Client: The target is a response regulatory domain-containing protein from Gemmatimonadota.

Target sequence: MSAPADRTVLVADDNPDQRALYVDILSHAGYSVIEARDGEEAIARARTERPALILMDVTMPGTSGWNAVRAVREQTETRDIPVIVITGLSGTRDRDASFAAGSDAYLSKPVSPRRLLEEVRRFLV

Starting minibinder: PSLLPNLGKLDRATAERAFREIKDRFMPGWDKEDLLLFGQIAVETAPNREVREFLYALFDELIRDSPEAQAELRAIAERAEREQ

Computed backbone of the complex, before any changes:
């Protein structure tokens, strides 16, 4: 059974425990969650699954999370999907870099459950 | 791939060790309201009474410095017990 696209969140993070944490928080709030383990998978699943929101960890190895954000913004099928970036660094430079890549919001690690839900709700119900 | 309900599939010692790793990795900087929210998630998603009581005890200890948060988590756990 596929989840409704308007309540589906794609979570892209290479750390399985971190992804599971996001799944617990988001699923409890009533969102359906699909996962990606790297930037290439995030791009592919965003295209095929058309989630309502992407939560993107930009510190993933391989294709960087920044490149994945840019790729999502460059493709007609995915360019309008809201993207929240998760970063391991704080400061205005990382904030500016996230928005320059095309993200709609950012969160810094360690991710507060309340802050995560607040940001997701700004874009979804 | 849920994190918290799957702790209940482990023997108690292994589950406690896994929980400590989760706590140390992800929860530094969480305030008591974050811990309470995650504790609520844990209690409400537990698949049975045994797992719920285990997770409740773990989060009750984490918020021991806030009797108000402990009382709220207890109320949540009691509600979950009635609904199972």
């Amino acid at each position: 059974m596929s989840a409704p696209a308007d309540r589906t969140v794609l979570v892209a993070d290479d750390n399985p425990d971190q992804r599971a944490l996001y799944v617990d928080i988001l699923s409890h709030a009533g969102y359906s969650v699909i996962e990606a383990r790297d930037g290439e998978e995030a791009i592919a699943r965003a295209r095929t699954e058309r989630p309502a929101l992407i939560l993107m960890d930009v510190t993933m190895p391989g294709t960087s999370g920044w490149n994945a954000v840019r790729a999502v913004r460059e493709q007609t099928e995915t360019r309008d999907i809201p993207v929240i970036v998760i970063t391991g660094l704080s400061g205005t430079r990382d904030r500016d870099a996230s928005f320059a890549a095309g993200s709609d919001a950012y969160l810094s690690k360690p991710v507060s459950p309340r802050r995560l839900l607040e940001e997701v709700r700004r874009f979804l119900v | 791939p849920s994190l918290l309900p799957n702790l209940g599939k482990l023997d108690r010692a292994t589950a406690e060790r896994a929980f400590r790793e989760i706590k140390d990795r992800f929860m530094p900087g969480w305030d008591k309201e974050d811990l309470l929210l995650f504790g609520q998630i844990a209690v409400e998603t537990a698949p049975n009474r045994e797992v719920r009581e285990f997770l409740y005890a773990l989060f009750d200890e984490l918020i021991r410095d806030s009797p108000e948060a402990q009382a709220e988590l207890r109320a949540i756990a009691e509600r979950a017990e009635r609904e199972q």

Consultant: All structures and binding outcomes here are computed, not measured.

Client: Is Gln40→His in the binder an upgrade?

Consultant: More of a sidegrade, as predicted. In helix 3, glutamine only grazes the target's His28, whereas histidine rests against it. The added contact brings no clear benefit, so the starting design remains the parent.

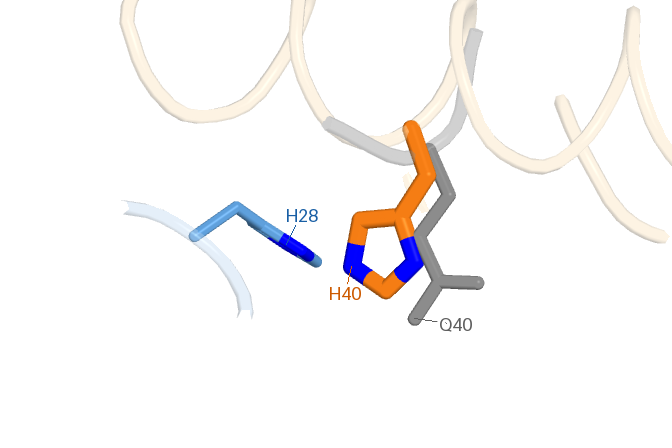
Gln40→His beside target His28, with the old side chain gray, the new one orange and target residues blue. Dashes in these pictures mark polar contacts in a single prediction; the description keeps to bonds found in a majority of the models.

Client: Suppose Leu3→Asn were present. Would the binder be poorer?

Consultant: Yes, predicted to be much poorer. Leu3, in helix 1, lies against target Ala20 and Leu21 and makes a backbone hydrogen bond to Asp24. Polar asparagine loses all three, and the binder shifts, bringing its Glu21 near the target's likewise negative Asp17. Leucine's nonpolar fit probably anchors this end.

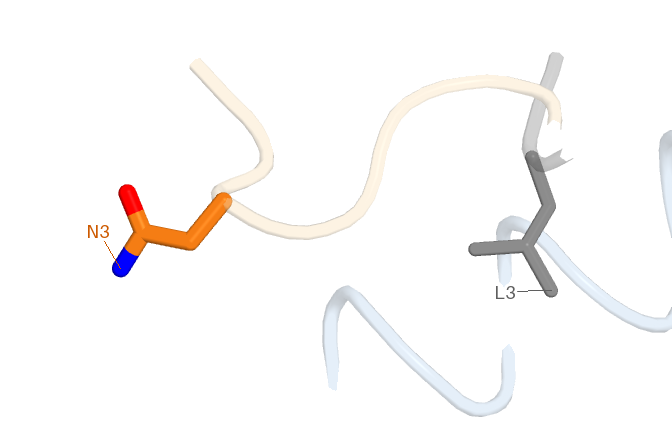
Leu3→Asn, with the old binder laid onto the new pose and no target residue close enough to draw.

Client: Relative to the parent, is Leu4→Glu/Asp31→Glu/Phe38→Ile tighter or looser?

Consultant: Looser, in the prediction. Position 4 loses its backbone hydrogen bond to target Asp24, and loop position 31 its salt bridge to Arg114. Position 38, in helix 3, trades target Leu21 for Pro113. The binder also shifts, dislodging its Leu3. No single change can be blamed.

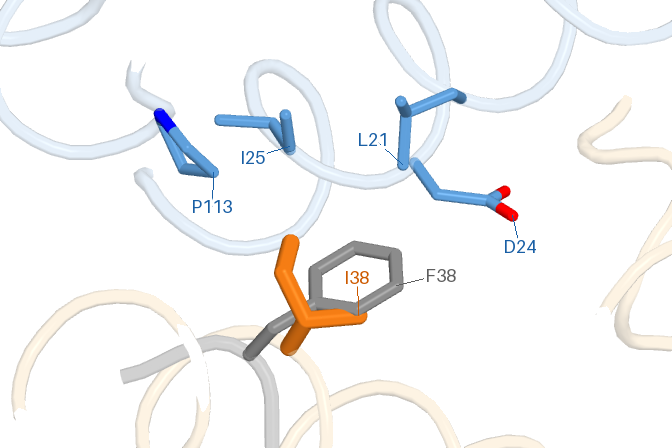
Phe38→Ile with target Leu21, Asp24, Ile25 and Pro113.

Client: Phe26→Met/Asp31→Glu/Ile41→Met: good idea or bad idea for binding?

Consultant: Bad idea; predicted binding drops sharply. Met26, in helix 2, still meets target Asp17, Gln18 and Leu21, and Met41, in helix 3, still meets Asp24, Ile25 and His28. Glu31 again lacks the Arg114 salt bridge. That loss may matter, as may the fit of the flexible methionines.

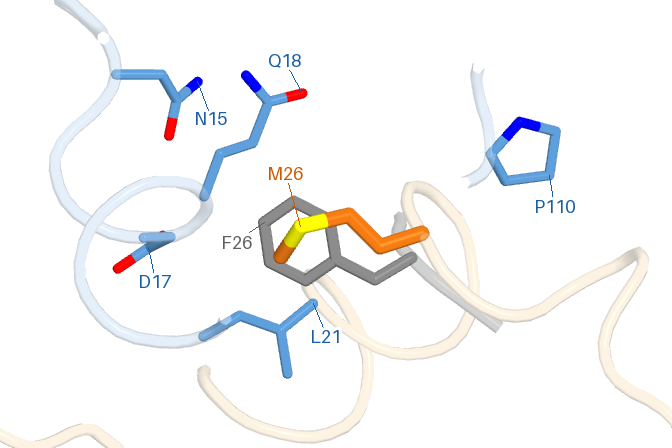
Phe26→Met with target Asp17, Gln18 and Leu21.

Client: Is Leu3→Tyr/Leu37→Ile/Ile41→His an upgrade?

Consultant: No, a large predicted downgrade. The parent's Leu37, in helix 3, sits against target Pro113 and Arg114, so three nonpolar contact points change together. The variant has no reliable placement on the target, leaving its new contacts unknown.

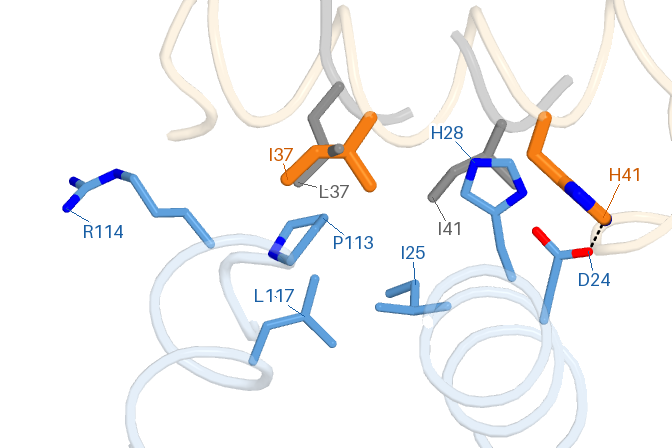
Leu37→Ile and Ile41→His with target Ile25, His28, Pro113 and Arg114.

Client: Would Leu3→Arg/Pro28→Met/Ile41→Ser make a poorer binder?

Consultant: Yes, a far poorer one is predicted, with no dependable binding arrangement. The binder's loop residue Pro28 only brushes target Pro110. The likelier costs are a charge replacing Leu3 and a small polar group replacing Ile41, though neither is isolated.

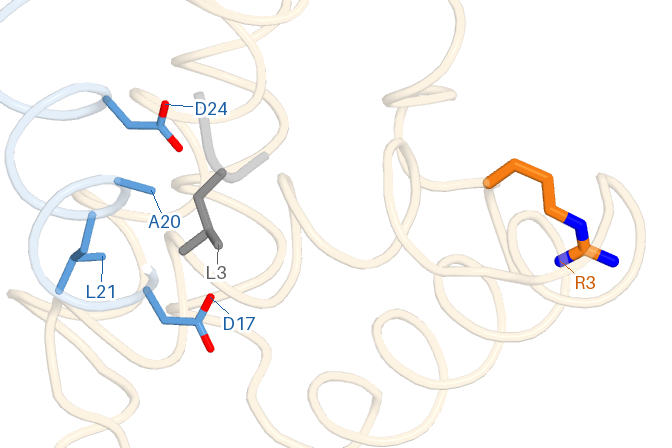
Leu3→Arg laid onto the parent's pose, with target Asp17, Ala20, Leu21 and Asp24.

Client: Is Leu3→Tyr/Trp30→Ser/Asp34→Gln tighter or looser than the parent?

Consultant: Much looser, by prediction, and its position is uncertain. In the parent, loop residue Trp30 covers target Pro113 and hydrogen-bonds to Val111's backbone. Asp34, in helix 3, hydrogen-bonds to Ser112 and Arg114's backbone and pairs with Arg114's charge. Serine lacks the ring and glutamine the charge, but Leu3 changes too.

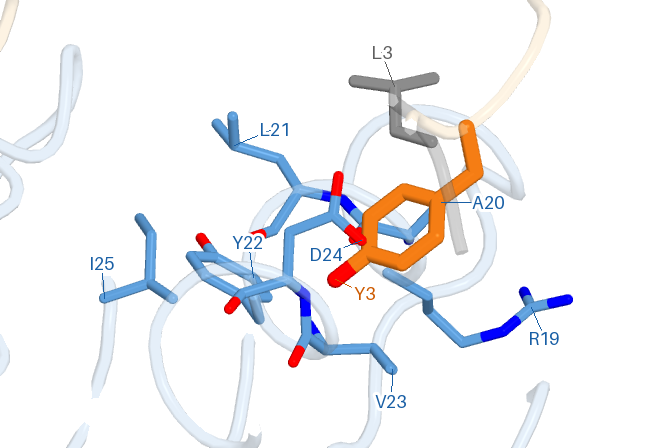
Leu3→Tyr laid onto the parent's pose, with target Ala20, Leu21 and Asp24.

Client: Is Ile41→His alone a good or bad idea?

Consultant: A bad one; computed affinity falls steeply. Histidine adds hydrogen bonds to target His28 and Asp24's backbone but loses Ile25. The binder's Glu44 also loses its hydrogen bond to His28, and Leu3 and Leu37 each lose a contact. The new polar bonds apparently cannot replace isoleucine's branched, nonpolar fit.

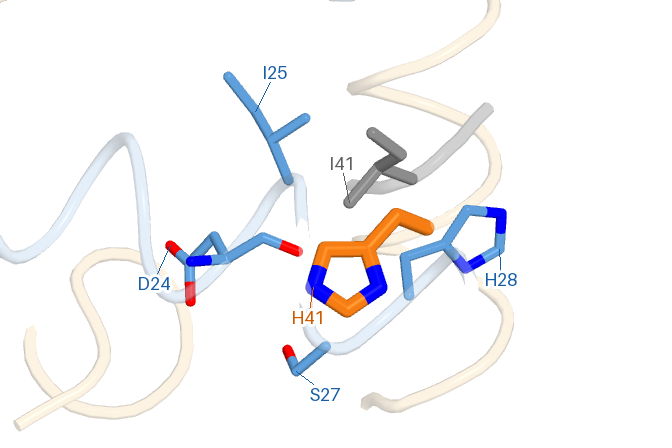
Ile41→His with target Asp24, Ile25 and His28.

Client: Is Phe38→Val an upgrade?

Consultant: Yes, a predicted upgrade, and it becomes the parent. Phenylalanine lies against target Leu21 and Ile25, while the smaller valine touches Pro113 instead. Those contacts alone don't explain the gain; perhaps less bulk lets helix 3 settle more comfortably.

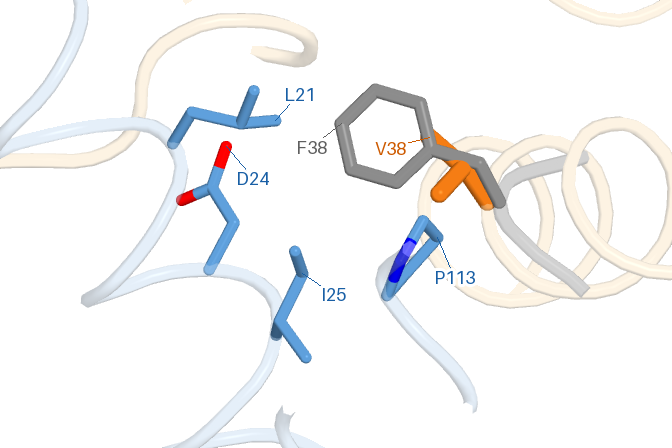
Phe38→Val with target Leu21, Ile25 and Pro113.

Client: Suppose Leu3→Met/Leu37→Phe/Ile41→Leu were present. Would binding be poorer?

Consultant: Yes, far poorer in the prediction. Leu41 keeps the same partners, and Phe37 additionally reaches target Ile25 and Leu117. However, Met3 drops the contact with target Asp17 that Leu3 has in this parent, and binder Asp34 loses its hydrogen bond to Arg114's backbone. All three remain nonpolar, suggesting that shape matters too.

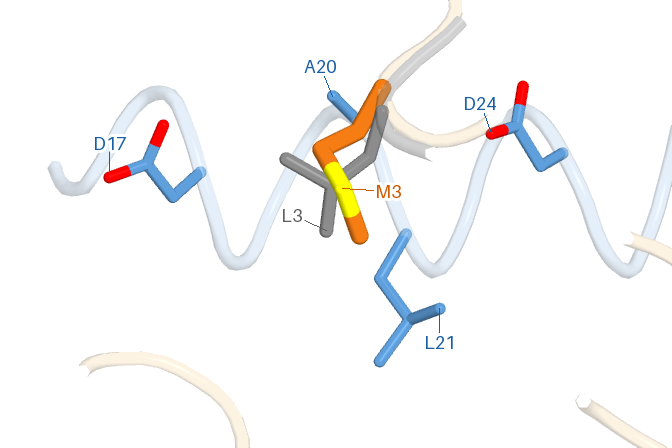
Leu3→Met with target Asp17, Ala20, Leu21 and Asp24.

Client: Against the parent, is Phe26→Trp/Ile41→Leu/Glu44→Gln tighter or looser?

Consultant: Predicted to be far looser, with no trustworthy placement. Tryptophan may crowd the spot beside target Asp17 and Gln18. The other changes alter helix 3 beside target His28, where Ile41 rests and Glu44 hydrogen-bonds. Their effects cannot be separated.

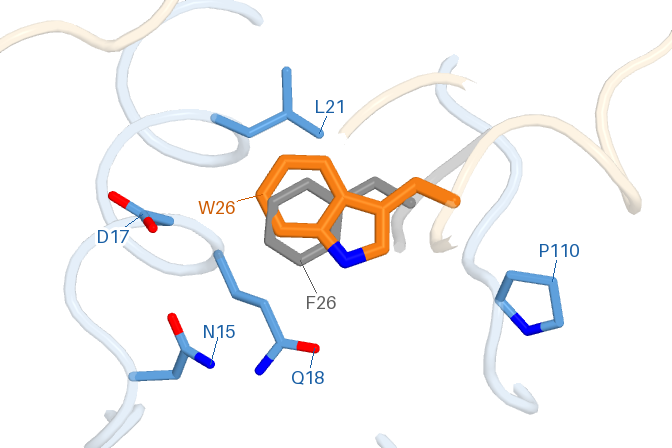
Phe26→Trp with target Asp17, Gln18 and Leu21.

Client: Thr45→Lys: good idea or bad idea?

Consultant: Bad idea; modelled binding falls a long way. Threonine, in helix 3, only skims target His28, while lysine forms a salt bridge with Asp24. But the binder shifts, its Leu3 leaves target Asp17, Ala20 and Leu21, and its Glu21 approaches Asp17's like charge. The bridge seems to cost the helix 1 anchor.

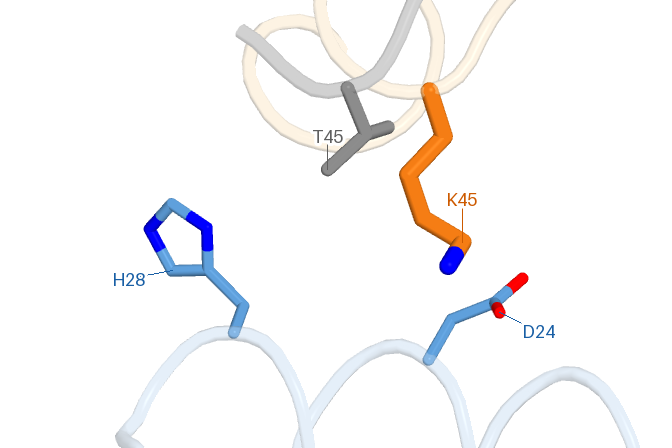
Thr45→Lys with target Asp24 and His28.

Client: Is Pro1→Ser/Leu4→Ile/Ala18→Val an upgrade?

Consultant: Yes, a predicted upgrade, and all three carry forward alongside Val38. Ser1 makes a backbone hydrogen bond to target Glu35, which proline hardly reaches. Ile4 keeps the backbone bond to Asp24, and position 18, in helix 2, still has no lasting target contact. Binder Ile22 replaces Leu3 against target Asp17, and Asp34 nestles against Arg114. The credit cannot be divided.

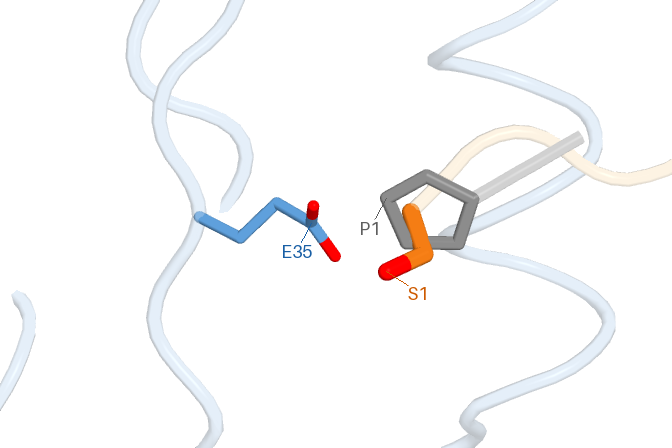
Pro1→Ser with target Glu35.

Client: Would Asp31→Trp make a poorer binder?

Consultant: Yes, much poorer, as computed. Aspartate's salt bridge with target Arg114 gives way to a glancing contact, and binder Ile22 leaves target Asp17. Since glutamate also misses this bridge in earlier variants, the position probably needs both negative charge and short reach.

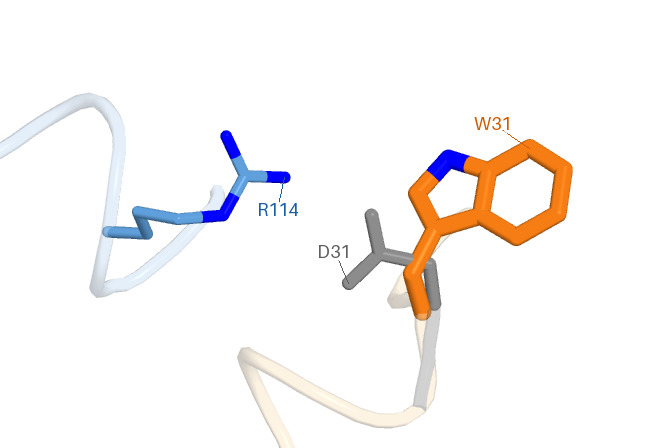
Asp31→Trp with target Arg114.

Client: Is Leu3→Arg/Pro5→Glu/Ile41→Leu tighter or looser than the parent?

Consultant: Far looser in the prediction, which finds no convincing placement. Pro5, in helix 1, only grazes target Asp24, and glutamate there could repel it. Replacing Leu3 and Ile41 also disturbs the nonpolar contacts with target Leu21 and Ile25, so the cause stays open.

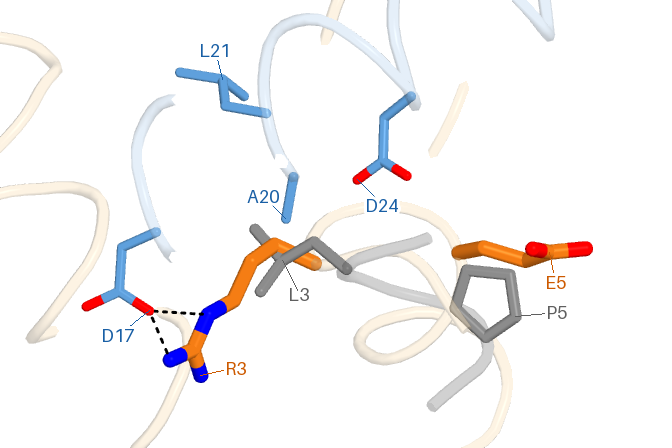
Leu3→Arg and Pro5→Glu with target Asp17, Ala20, Leu21 and Asp24.

Client: Ile22→Ser/Arg25→Lys/Glu44→Tyr: good idea or bad idea?

Consultant: Bad idea; expected affinity drops heavily. In helix 2, Lys25 preserves the salt bridge to target Asp17, but Ser22 loses touch with that residue. Tyr44 gives up the hydrogen bond to His28. Binder Leu3 and Ile41 also leave target Leu21 and Ile25, respectively. A new hydrogen bond from binder Ser2 to Asp24 apparently cannot compensate.

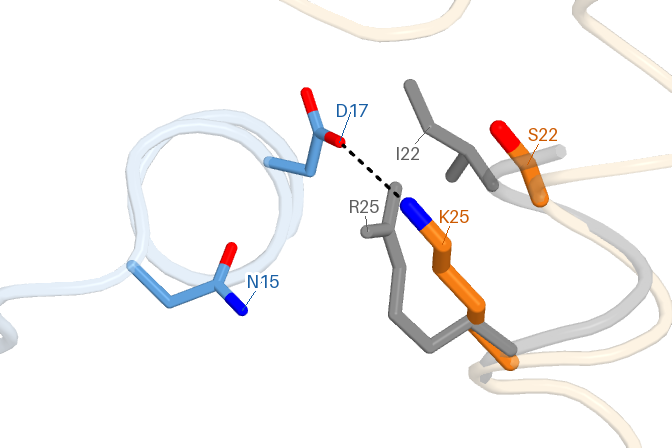
Arg25→Lys and Ile22→Ser with target Asn15 and Asp17.

Client: Which design is best overall?

Consultant: The one carrying Pro1→Ser/Leu4→Ile/Ala18→Val/Phe38→Val, predicted to bind better than the start, with a confidently modelled interface.

Final sequence: SSLIPNLGKLDRATAERVFREIKDRFMPGWDKEDLLLVGQIAVETAPNREVREFLYALFDELIRDSPEAQAELRAIAERAEREQ

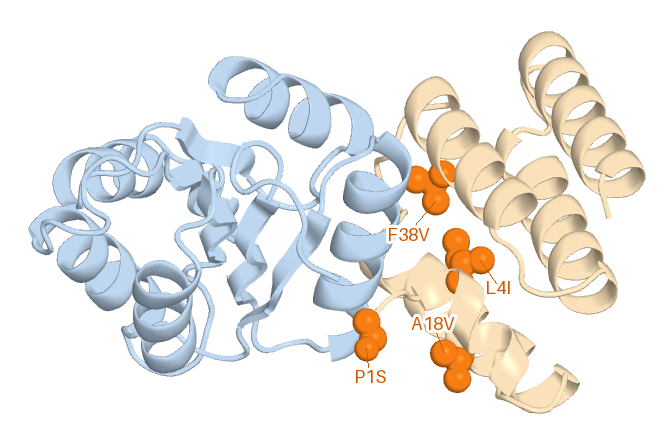
The whole final complex, target pale blue and binder pale orange, with side chains that differ from the start as orange spheres.

Client: What does this target want from a binder?

Consultant: The predictions favor well-fitted nonpolar side chains along the target's helical face: binder Leu3 on Ala20 and Leu21, and Ile41 on Ile25 and His28. Around target Pro113, they favor valine over phenylalanine at position 38, with Trp30 and Leu37 retained.

They also favor short acidic side chains, Asp31 and Asp34, facing target Arg114. The best design keeps Ile22, Phe26 and positively charged Arg25 at target Asp17, Glu44 hydrogen-bonded to His28, and backbone bonds from its N-terminus to Asp24 and Glu35. Support is firmest at positions 3, 31, 38 and 41, where single changes isolate an effect.

The predictions argue against polar replacements at 3 or 41, losing the salt bridge at 31, and new contacts that pull Leu3 away or bring binder Glu21 toward target Asp17.